# Designing a minibinder against a Nocardioides NYN domain protein

A tryptophan, with its broad two-ring side chain, marks one edge of the helical site studied here. The target is an NYN domain-containing protein from Nocardioides, possibly a single domain of it, and the binder is an 85-residue helical miniprotein. Every structure and binding outcome below is computed, not measured.

Target sequence: MKTSERIDMGRRLVLIDIENVVGGLVCSETSADAARRAIDRAIGTDCDDHVVVATCHKGYPYVAWCWPTARRLVRSGRDGADLELLGVLDEDVASRFEHVVLVSGDGIFTDAVTELGRRGVQVTVVSRRRPLSNRLRFAAARVVHLEEPRAAATSSAS

Starting binder: NNYKGSPKALKKFKKKIDKHIKEAEKIEDLEEAEEAFTALFAKLFAFKHVFPEIEEKDARKLYKKQLKARKKTLKRAEKLEAAAQ

Computed backbone of the complex, before any changes:
Amino acid sequence: MKTSERIDMGRRLVLIDIENVVGGLVCSETSADAARRAIDRAIGTDCDDHVVVATCHKGYPYVAWCWPTARRLVRSGRDGADLELLGVLDEDVASRFEHVVLVSGDGIFTDAVTELGRRGVQVTVVSRRRPLSNRLRFAAARVVHLEEPRAAATSSAS
Amino acid sequence: NNYKGSPKALKKFKKKIDKHIKEAEKIEDLEEAEEAFTALFAKLFAFKHVFPEIEEKDARKLYKKQLKARKKTLKRAEKLEAAAQ
């Protein structure tokens, strides 16, 4: 029925566009750590996951501290982190992974996700509910939404 | 325990990082400063990865020192850039 030609059905490739999760520039450890925790809760992070996180130079110190064992990519400029992650998606992913988790709602990934799907890769998109590109949503095999900010954080501000 | 427990290696690394921080703090161009400090953080995390037995608090101290220096240097570079408009 379904054929498994992948090397490891239990291993996931996890690509993280941290600025998309935060909704802007990562400028503190607190912001990076909160994003890491939200992602971990959403995907049930496993020690066998292959994690790649991309950010700009301004965010790098905070991101690197929070993902010390991940493959860390840095590129500033328009769509810099996105372009690094798109390059990872070109690394013959379909021959090595049956499951890819893309933590981003950005439509720039739509064509890459569509192509992976055509090659039999199950792509899960993890994103805030808004913004999330409709084209990306339709290309993904599955969508998981990050948790909304906690009400406790809002209460402590009062 | 792969780290031989040589305080000498950690001390040498700290000295090298301190020297590079002092050099980076002189950079006035914002983009150049960001790249220089990114390289310094990359060196810290590479050292920590190769020597996982290094105590978290020692790595944390170096990280905080680099972060403080970076913040100060970038703030100065931003002011210089704004003044040149």

That tryptophan is the target's Trp65. Its neighbours include Tyr60, Pro61, Tyr62 and Ala64, with His57, Lys58 and Glu29 adding polar groups. The binder faces them with its second and third helices. Each design makes two binder mutations in the running best, which at first is the starting sequence.

## Leucine in place of Ala42, methionine in place of Tyr63

Is any binding benefit predicted from these mutations? None; they are a large liability.

Tyr63, in binder helix 3, lies against target Glu29, Pro61 and Trp65, hydrogen-bonding to Glu29 and the Pro61 backbone. Ala42, in helix 2, only grazes target Tyr60. The variant has no reliable placement, perhaps because methionine offers neither ring nor hydroxyl.

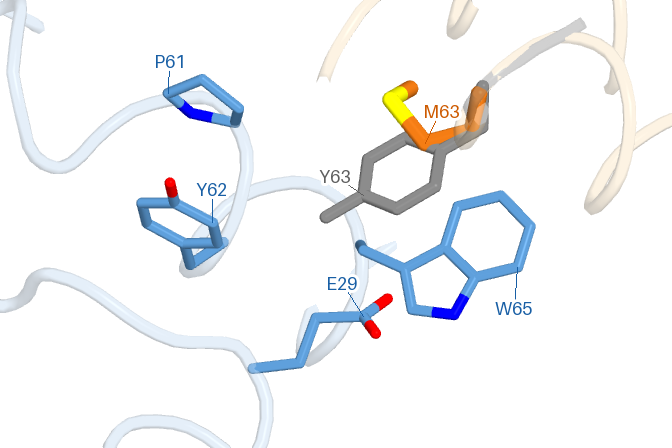
Methionine in place of Tyr63, laid onto the earlier pose near Glu29, Pro61 and Trp65, with the old side chain gray, the new one orange and target residues blue. These views use one predicted model apiece and draw its polar contacts as dashes; some don't hold up in repeat predictions, and the text doesn't count them.

## Leucine in place of Ile17, alanine in place of Tyr63

What does this pair do to predicted binding? It weakens it sharply.

No dependable complex emerges. Ile17, in helix 1, has no lasting target contact, so suspicion falls on alanine, which is too small to fill the tyrosine's space.

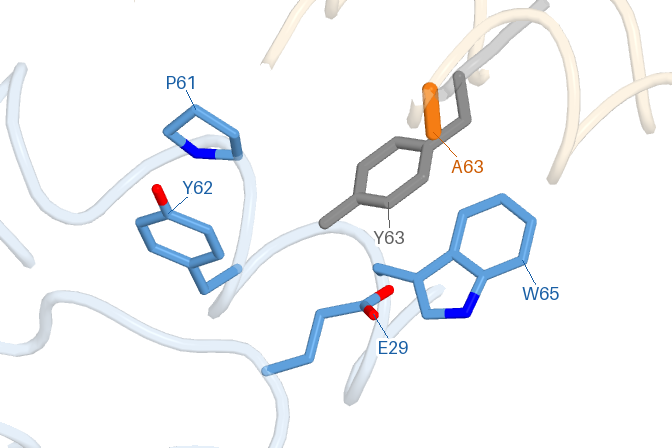
Alanine in place of Tyr63, overlaid on the earlier pose beside target Glu29, Pro61 and Trp65.

## Phenylalanine in place of His49, methionine in place of Arg70

Is this design predicted to enhance affinity, reduce it or leave it alone? To enhance it, and it becomes the running best.

In helix 2, Phe49 reaches target Thr69, where histidine had no steady partner. In helix 3, Met70 keeps arginine's contact with target Pro61 but gives up its packing and backbone hydrogen bond at Lys58. Binder Leu74 now rests against that lysine. Added nonpolar contact or less positive charge near Lys58 could explain the gain.

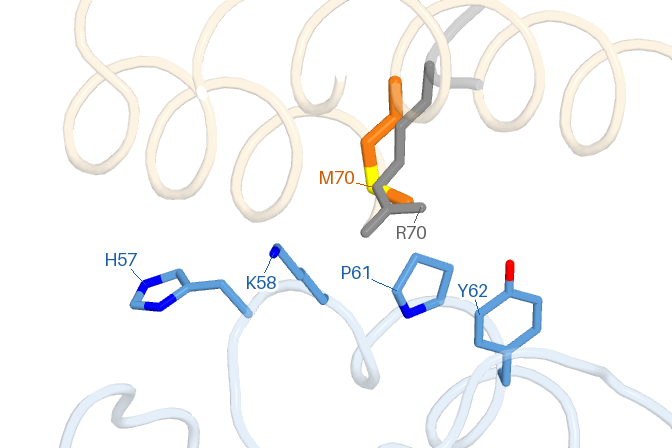
Methionine in place of Arg70, with target His57, Lys58, Pro61 and Tyr62.

## Aspartate in place of Glu34, arginine in place of Tyr63

Does modelled binding benefit? No, it suffers badly, and the binder's position becomes uncertain.

Glu34, in helix 2, leans on target His57, which the shorter aspartate may not reach. Arginine could in principle pair with target Glu29, but is probably a poor substitute for a ring against Pro61 and Trp65.

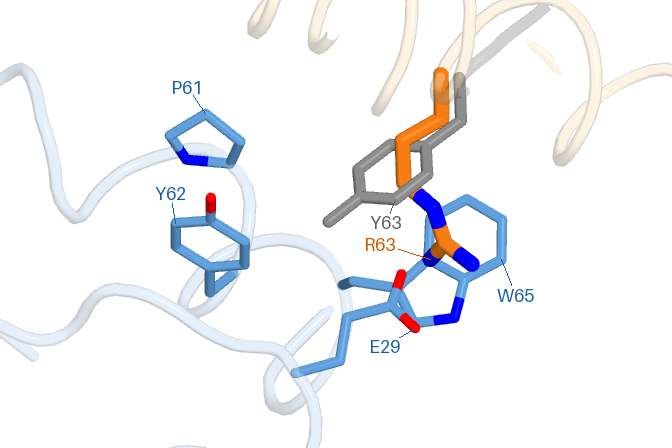
Arginine in place of Tyr63, set on the earlier pose near target Glu29, Pro61 and Trp65.

## Leucine in place of Glu34, histidine in place of Tyr63

What happens to computed binding? It becomes much weaker, with no trustworthy pose.

Leucine removes the charge beside target His57. Histidine retains a ring, but a smaller one that may not span tyrosine's hydrogen-bond partners. The two effects cannot be separated here.

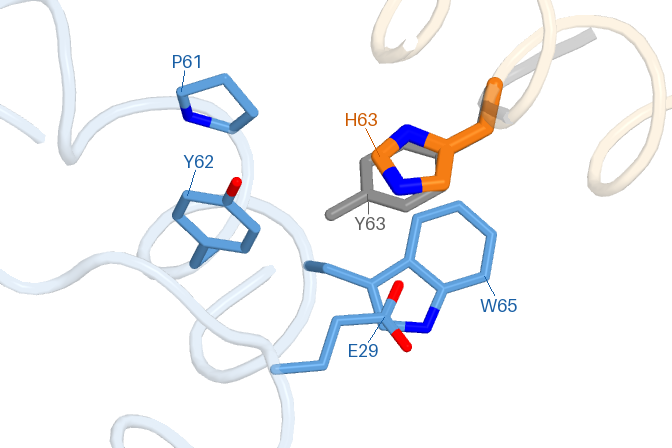
Histidine in place of Tyr63, overlaid on the earlier pose with target Glu29, Pro61 and Trp65.

## Valine in place of Phe45, glutamate in place of Met70

How does this design's predicted affinity classify? As strongly reduced.

Phe45, in helix 2, covers target Ala64 and Trp65, while Met70 touches Pro61. Valine shrinks one nonpolar contact and glutamate brings charge to the other. Either may be why the model cannot settle on a complex.

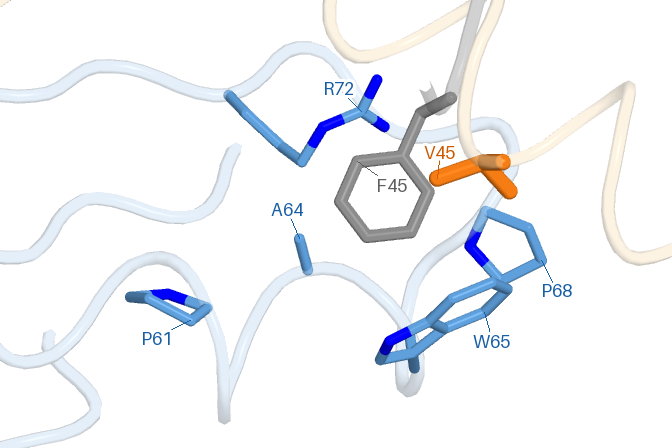
Valine in place of Phe45, near target Ala64, Trp65 and Pro68.

## Isoleucine in place of Ala42, arginine in place of Glu78

Is there a predicted gain? No, there is a heavy loss.

Ile42 does reach target Tyr60 and Val74, and binder Thr38 and Phe45 pick up contacts. However, Arg78 in helix 3 loses glutamate's salt bridge to target Lys58. Binder Tyr63 also lets go of Glu29, and Glu34 of His57. The new packing apparently cannot make up for these losses.

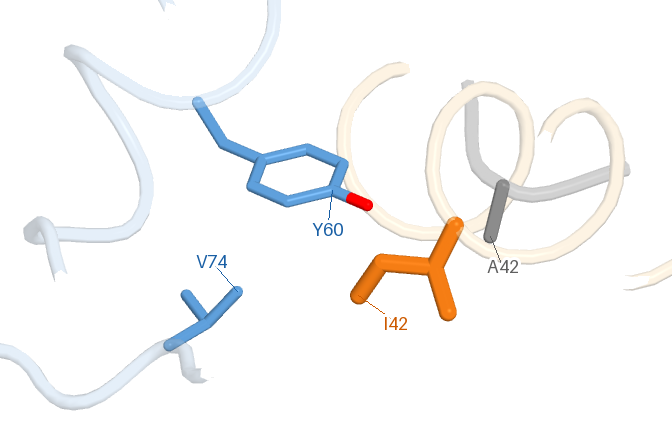
Isoleucine in place of Ala42, with target Tyr60 and Val74.

## Leucine in place of Phe41, glutamate in place of Leu67

What do these mutations do to expected binding? They weaken it severely, leaving no credible pose.

Phe41 in helix 2 contacts target Tyr60 and Pro61, and Leu67 in helix 3 contacts Pro61 and Tyr62. Both sides of the proline thus change together, and burying a carboxylate there would likely be costly.

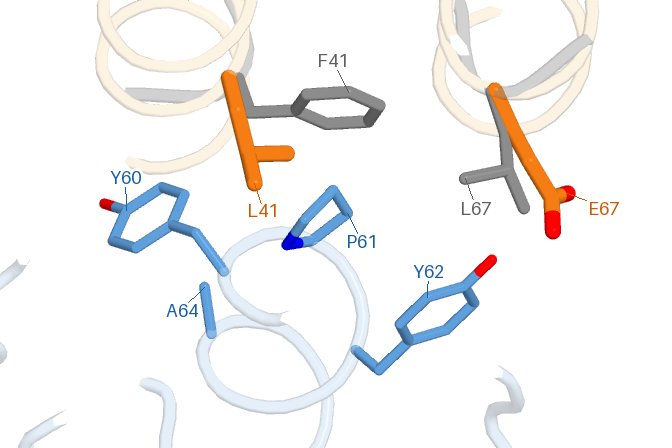
Leucine in place of Phe41 and glutamate in place of Leu67, laid onto the earlier pose around target Tyr60, Pro61 and Tyr62.

## Leucine in place of Ile21, leucine in place of Lys48

Is predicted affinity higher, lower or unchanged? Higher, and both leucines pass into the new running best.

Position 21, in helix 1, has no steady target contact either way. Leu48, in helix 2, just brushes target Trp65, where lysine made no regular contact. Meanwhile binder Phe49 leaves Thr69 and Tyr63 loses its hydrogen bond to Glu29. The contacts do not explain the improvement.

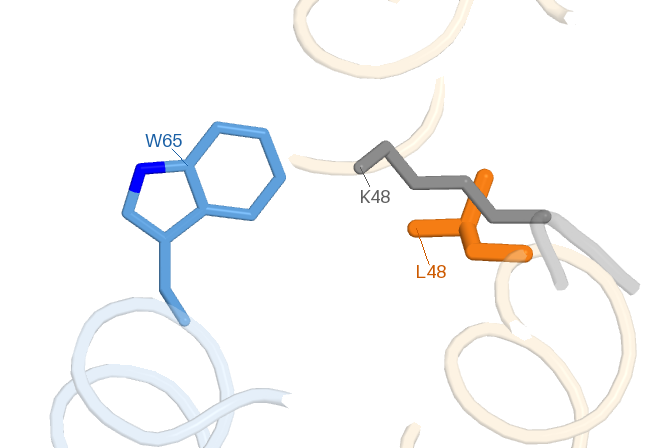
Leucine in place of Lys48, beside target Trp65.

## Methionine in place of Phe41, valine in place of Arg60

Any computed benefit to binding? None; the cost is large, and no pose is convincing.

Methionine replaces the ring facing target Tyr60 and Pro61. Binder Arg60, in helix 3, lays its long side chain against target Trp65. Valine is shorter and less suited to a helix, though this design alone cannot assign blame.

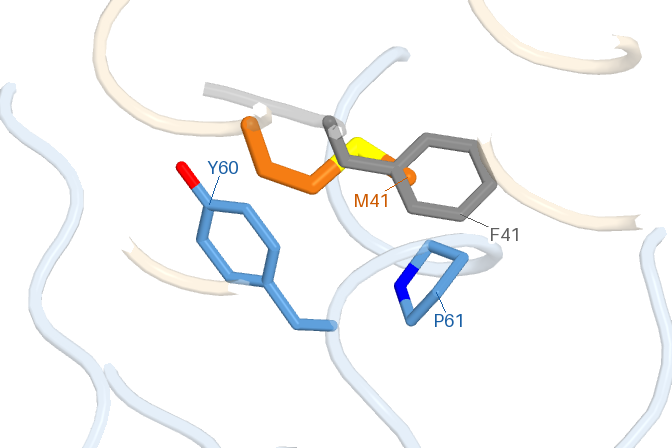
Methionine in place of Phe41, near target Tyr60 and Pro61.

## Leucine in place of Glu34, glutamate in place of Tyr63

How does modelled binding respond? It falls steeply, and the binder cannot be placed reliably.

Alongside the change facing target His57, this design trades the ring on Pro61 and Trp65 for an acid. That acid would also sit near target Glu29, inviting repulsion.

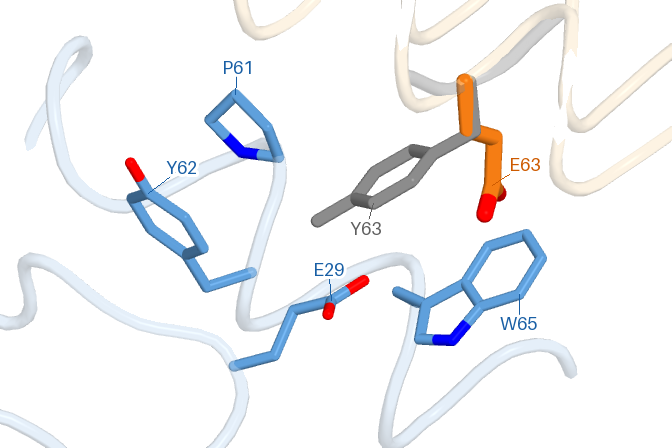
Glutamate in place of Tyr63, set on the earlier pose near target Glu29, Pro61 and Trp65.

## Glutamate in place of Arg60, alanine in place of Glu78

Is the predicted effect on affinity enhancing, reducing or neutral? Reducing.

Glu60 still lies against target Trp65, and binder Phe45 gains contact with target Tyr60. Ala78, however, cannot form the salt bridge to Lys58. That loss, or the new negative charge near target Glu29, may account for the decline.

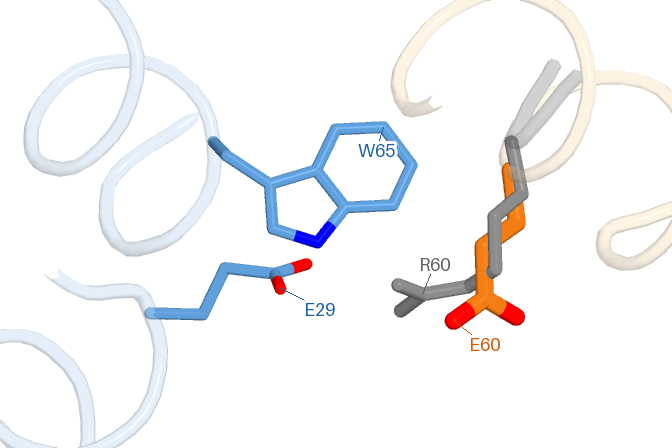
Glutamate in place of Arg60, with target Glu29 and Trp65.

## Leucine in place of Glu34, alanine in place of Tyr63

Is binding expected to benefit? No, this pair is a serious liability.

The contacts of Glu34 with target His57 and of Tyr63 with Pro61 and Trp65 give way to an unresolved pose. Alanine at 63 has now fared badly with two different partners, which points toward the missing tyrosine.

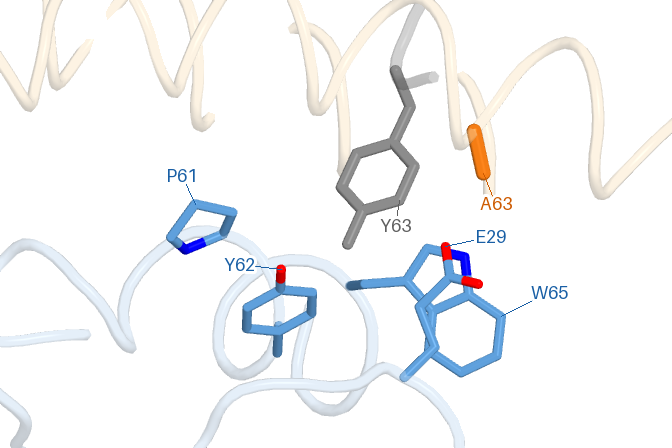
Alanine in place of Tyr63, near target Glu29, Pro61 and Trp65.

## Arginine in place of Glu34, tyrosine in place of Phe45

What do these mutations do to predicted binding? They weaken it greatly.

Arg34 still touches target His57, and Tyr45 still covers Ala64 and Trp65. Tyr45 also hydrogen-bonds to the target's Pro61 backbone, while binder Tyr63 loses its own bond there and Thr38 leaves His57. The tyrosines may compete for one acceptor, and arginine may be unwelcome near target Lys58.

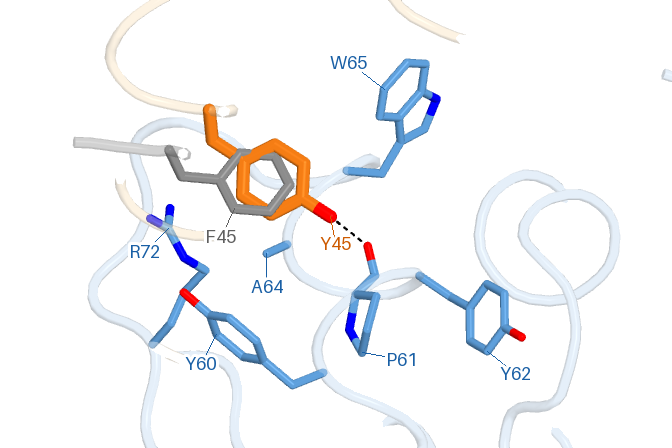
Tyrosine in place of Phe45, with target Pro61, Ala64 and Trp65.

## Tyrosine in place of Glu56, aspartate in place of Tyr63

Where does this design fall in computed affinity? Far below the running best, with no dependable pose.

Glu56, in helix 3, only skims target Trp65. A ring there apparently does not compensate for losing the one at 63, where aspartate also brings like charge toward target Glu29.

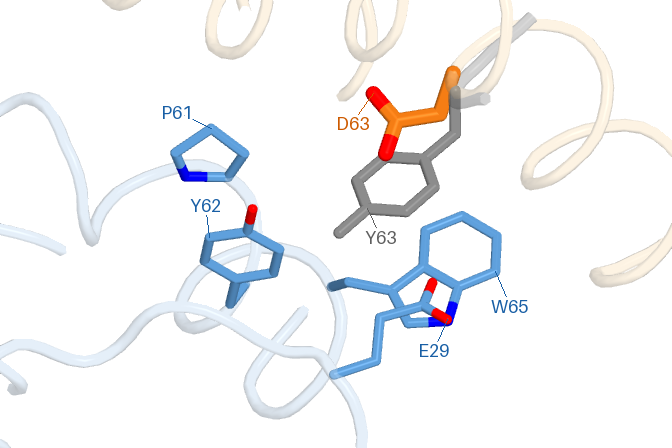
Aspartate in place of Tyr63, overlaid on the earlier pose beside target Glu29, Pro61 and Trp65.

## Aspartate in place of Lys71, isoleucine in place of Leu74

Does this pair bring a predicted benefit? No, it is a liability.

Both positions lie in helix 3. Asp71 loses lysine's faint contact with target Tyr62, and Ile74 only grazes the Lys58 that leucine rested on. Both newcomers also favor helices less than the residues they replace, which may contribute.

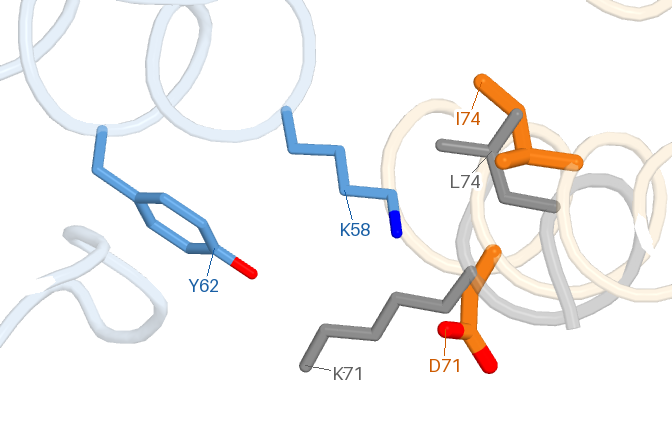
Aspartate in place of Lys71 and isoleucine in place of Leu74, with target Lys58 and Tyr62.

## Aspartate in place of Glu34, phenylalanine in place of Tyr63

What becomes of modelled binding? It weakens drastically, and the pose is uncertain.

Phenylalanine keeps the ring but lacks the hydroxyl that bonds to the target's Pro61 backbone. This suggests that the hydroxyl matters, although shortening the side chain facing target His57 could also be responsible.

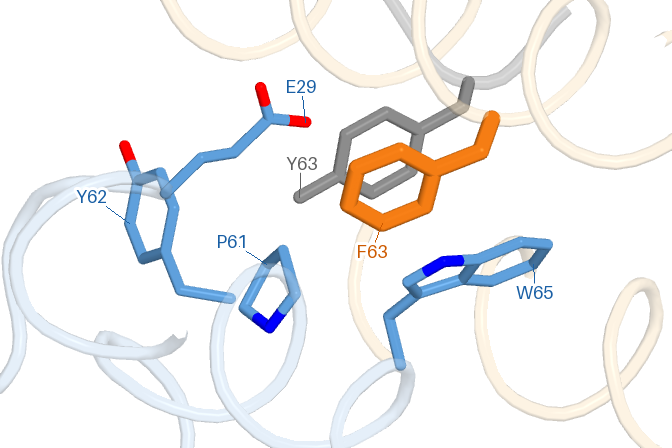
Phenylalanine in place of Tyr63, laid onto the earlier pose near target Glu29, Pro61 and Trp65.

## Leucine in place of Glu34, methionine in place of Phe41

Is this design predicted to raise, lower or preserve affinity? To raise it, making it the running best.

Leu34 contacts target Lys58 as well as His57, and Met41 keeps the hold on Tyr60 and Pro61. Binder Ala42 now meets Tyr60, Phe45 reaches Pro68, and Tyr63 regains its hydrogen bond to Glu29. Flexible methionine may let the helix settle closer, though neither mutation is tested alone.

Both appeared earlier in designs that fared badly. Their showing here suggests that those losses owed more to replacing binder Tyr63 or Arg60.

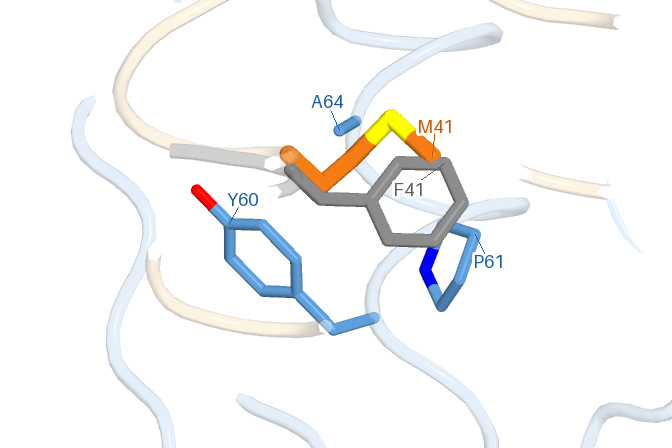
Methionine in place of Phe41, with target Tyr60, Pro61 and Ala64.

## The resulting design

The best design overall carries Leu21, Leu34, Met41, Leu48, Phe49 and Met70. It is predicted to bind far better than the starting design, with a confidently modelled interface.

Final binder: NNYKGSPKALKKFKKKIDKHLKEAEKIEDLEEALEAFTALMAKLFAFLFVFPEIEEKDARKLYKKQLKAMKKTLKRAEKLEAAAQ

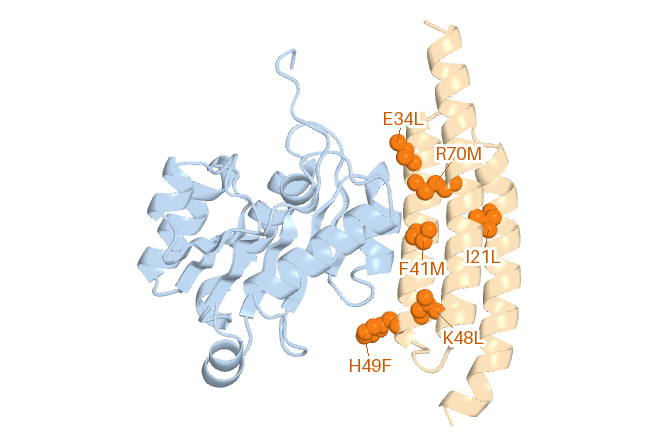
The whole final complex, with the target pale blue, the binder pale orange and side chains that differ from the start as orange spheres.

## What this target wants from a binder

The predictions favor tyrosine at binder position 63, with its ring against target Pro61 and Trp65 and hydrogen bonds to Glu29 and the Pro61 backbone. Every design replacing it fares far worse, although each carries a second mutation.

Around it, they favor nonpolar side chains. Met41, Leu67 and Met70 surround target Pro61, while Phe45 covers Ala64, Trp65, Pro68 and Arg72. Leu34 lies against target His57 and Lys58, and Thr38 and a small Ala42 meet Tyr60.

At the edges, they favor complementary charge. In the final model, binder Glu78 pairs with target Lys58, and binder Arg60 and Lys64 pair with target Glu29.

With the caution that all mutations come in pairs, the predictions argue against acids at binder positions 60, 63, 67 and 70, against valine or tyrosine at 45, and against giving up Glu78. They also discourage adding a contact at the expense of established ones.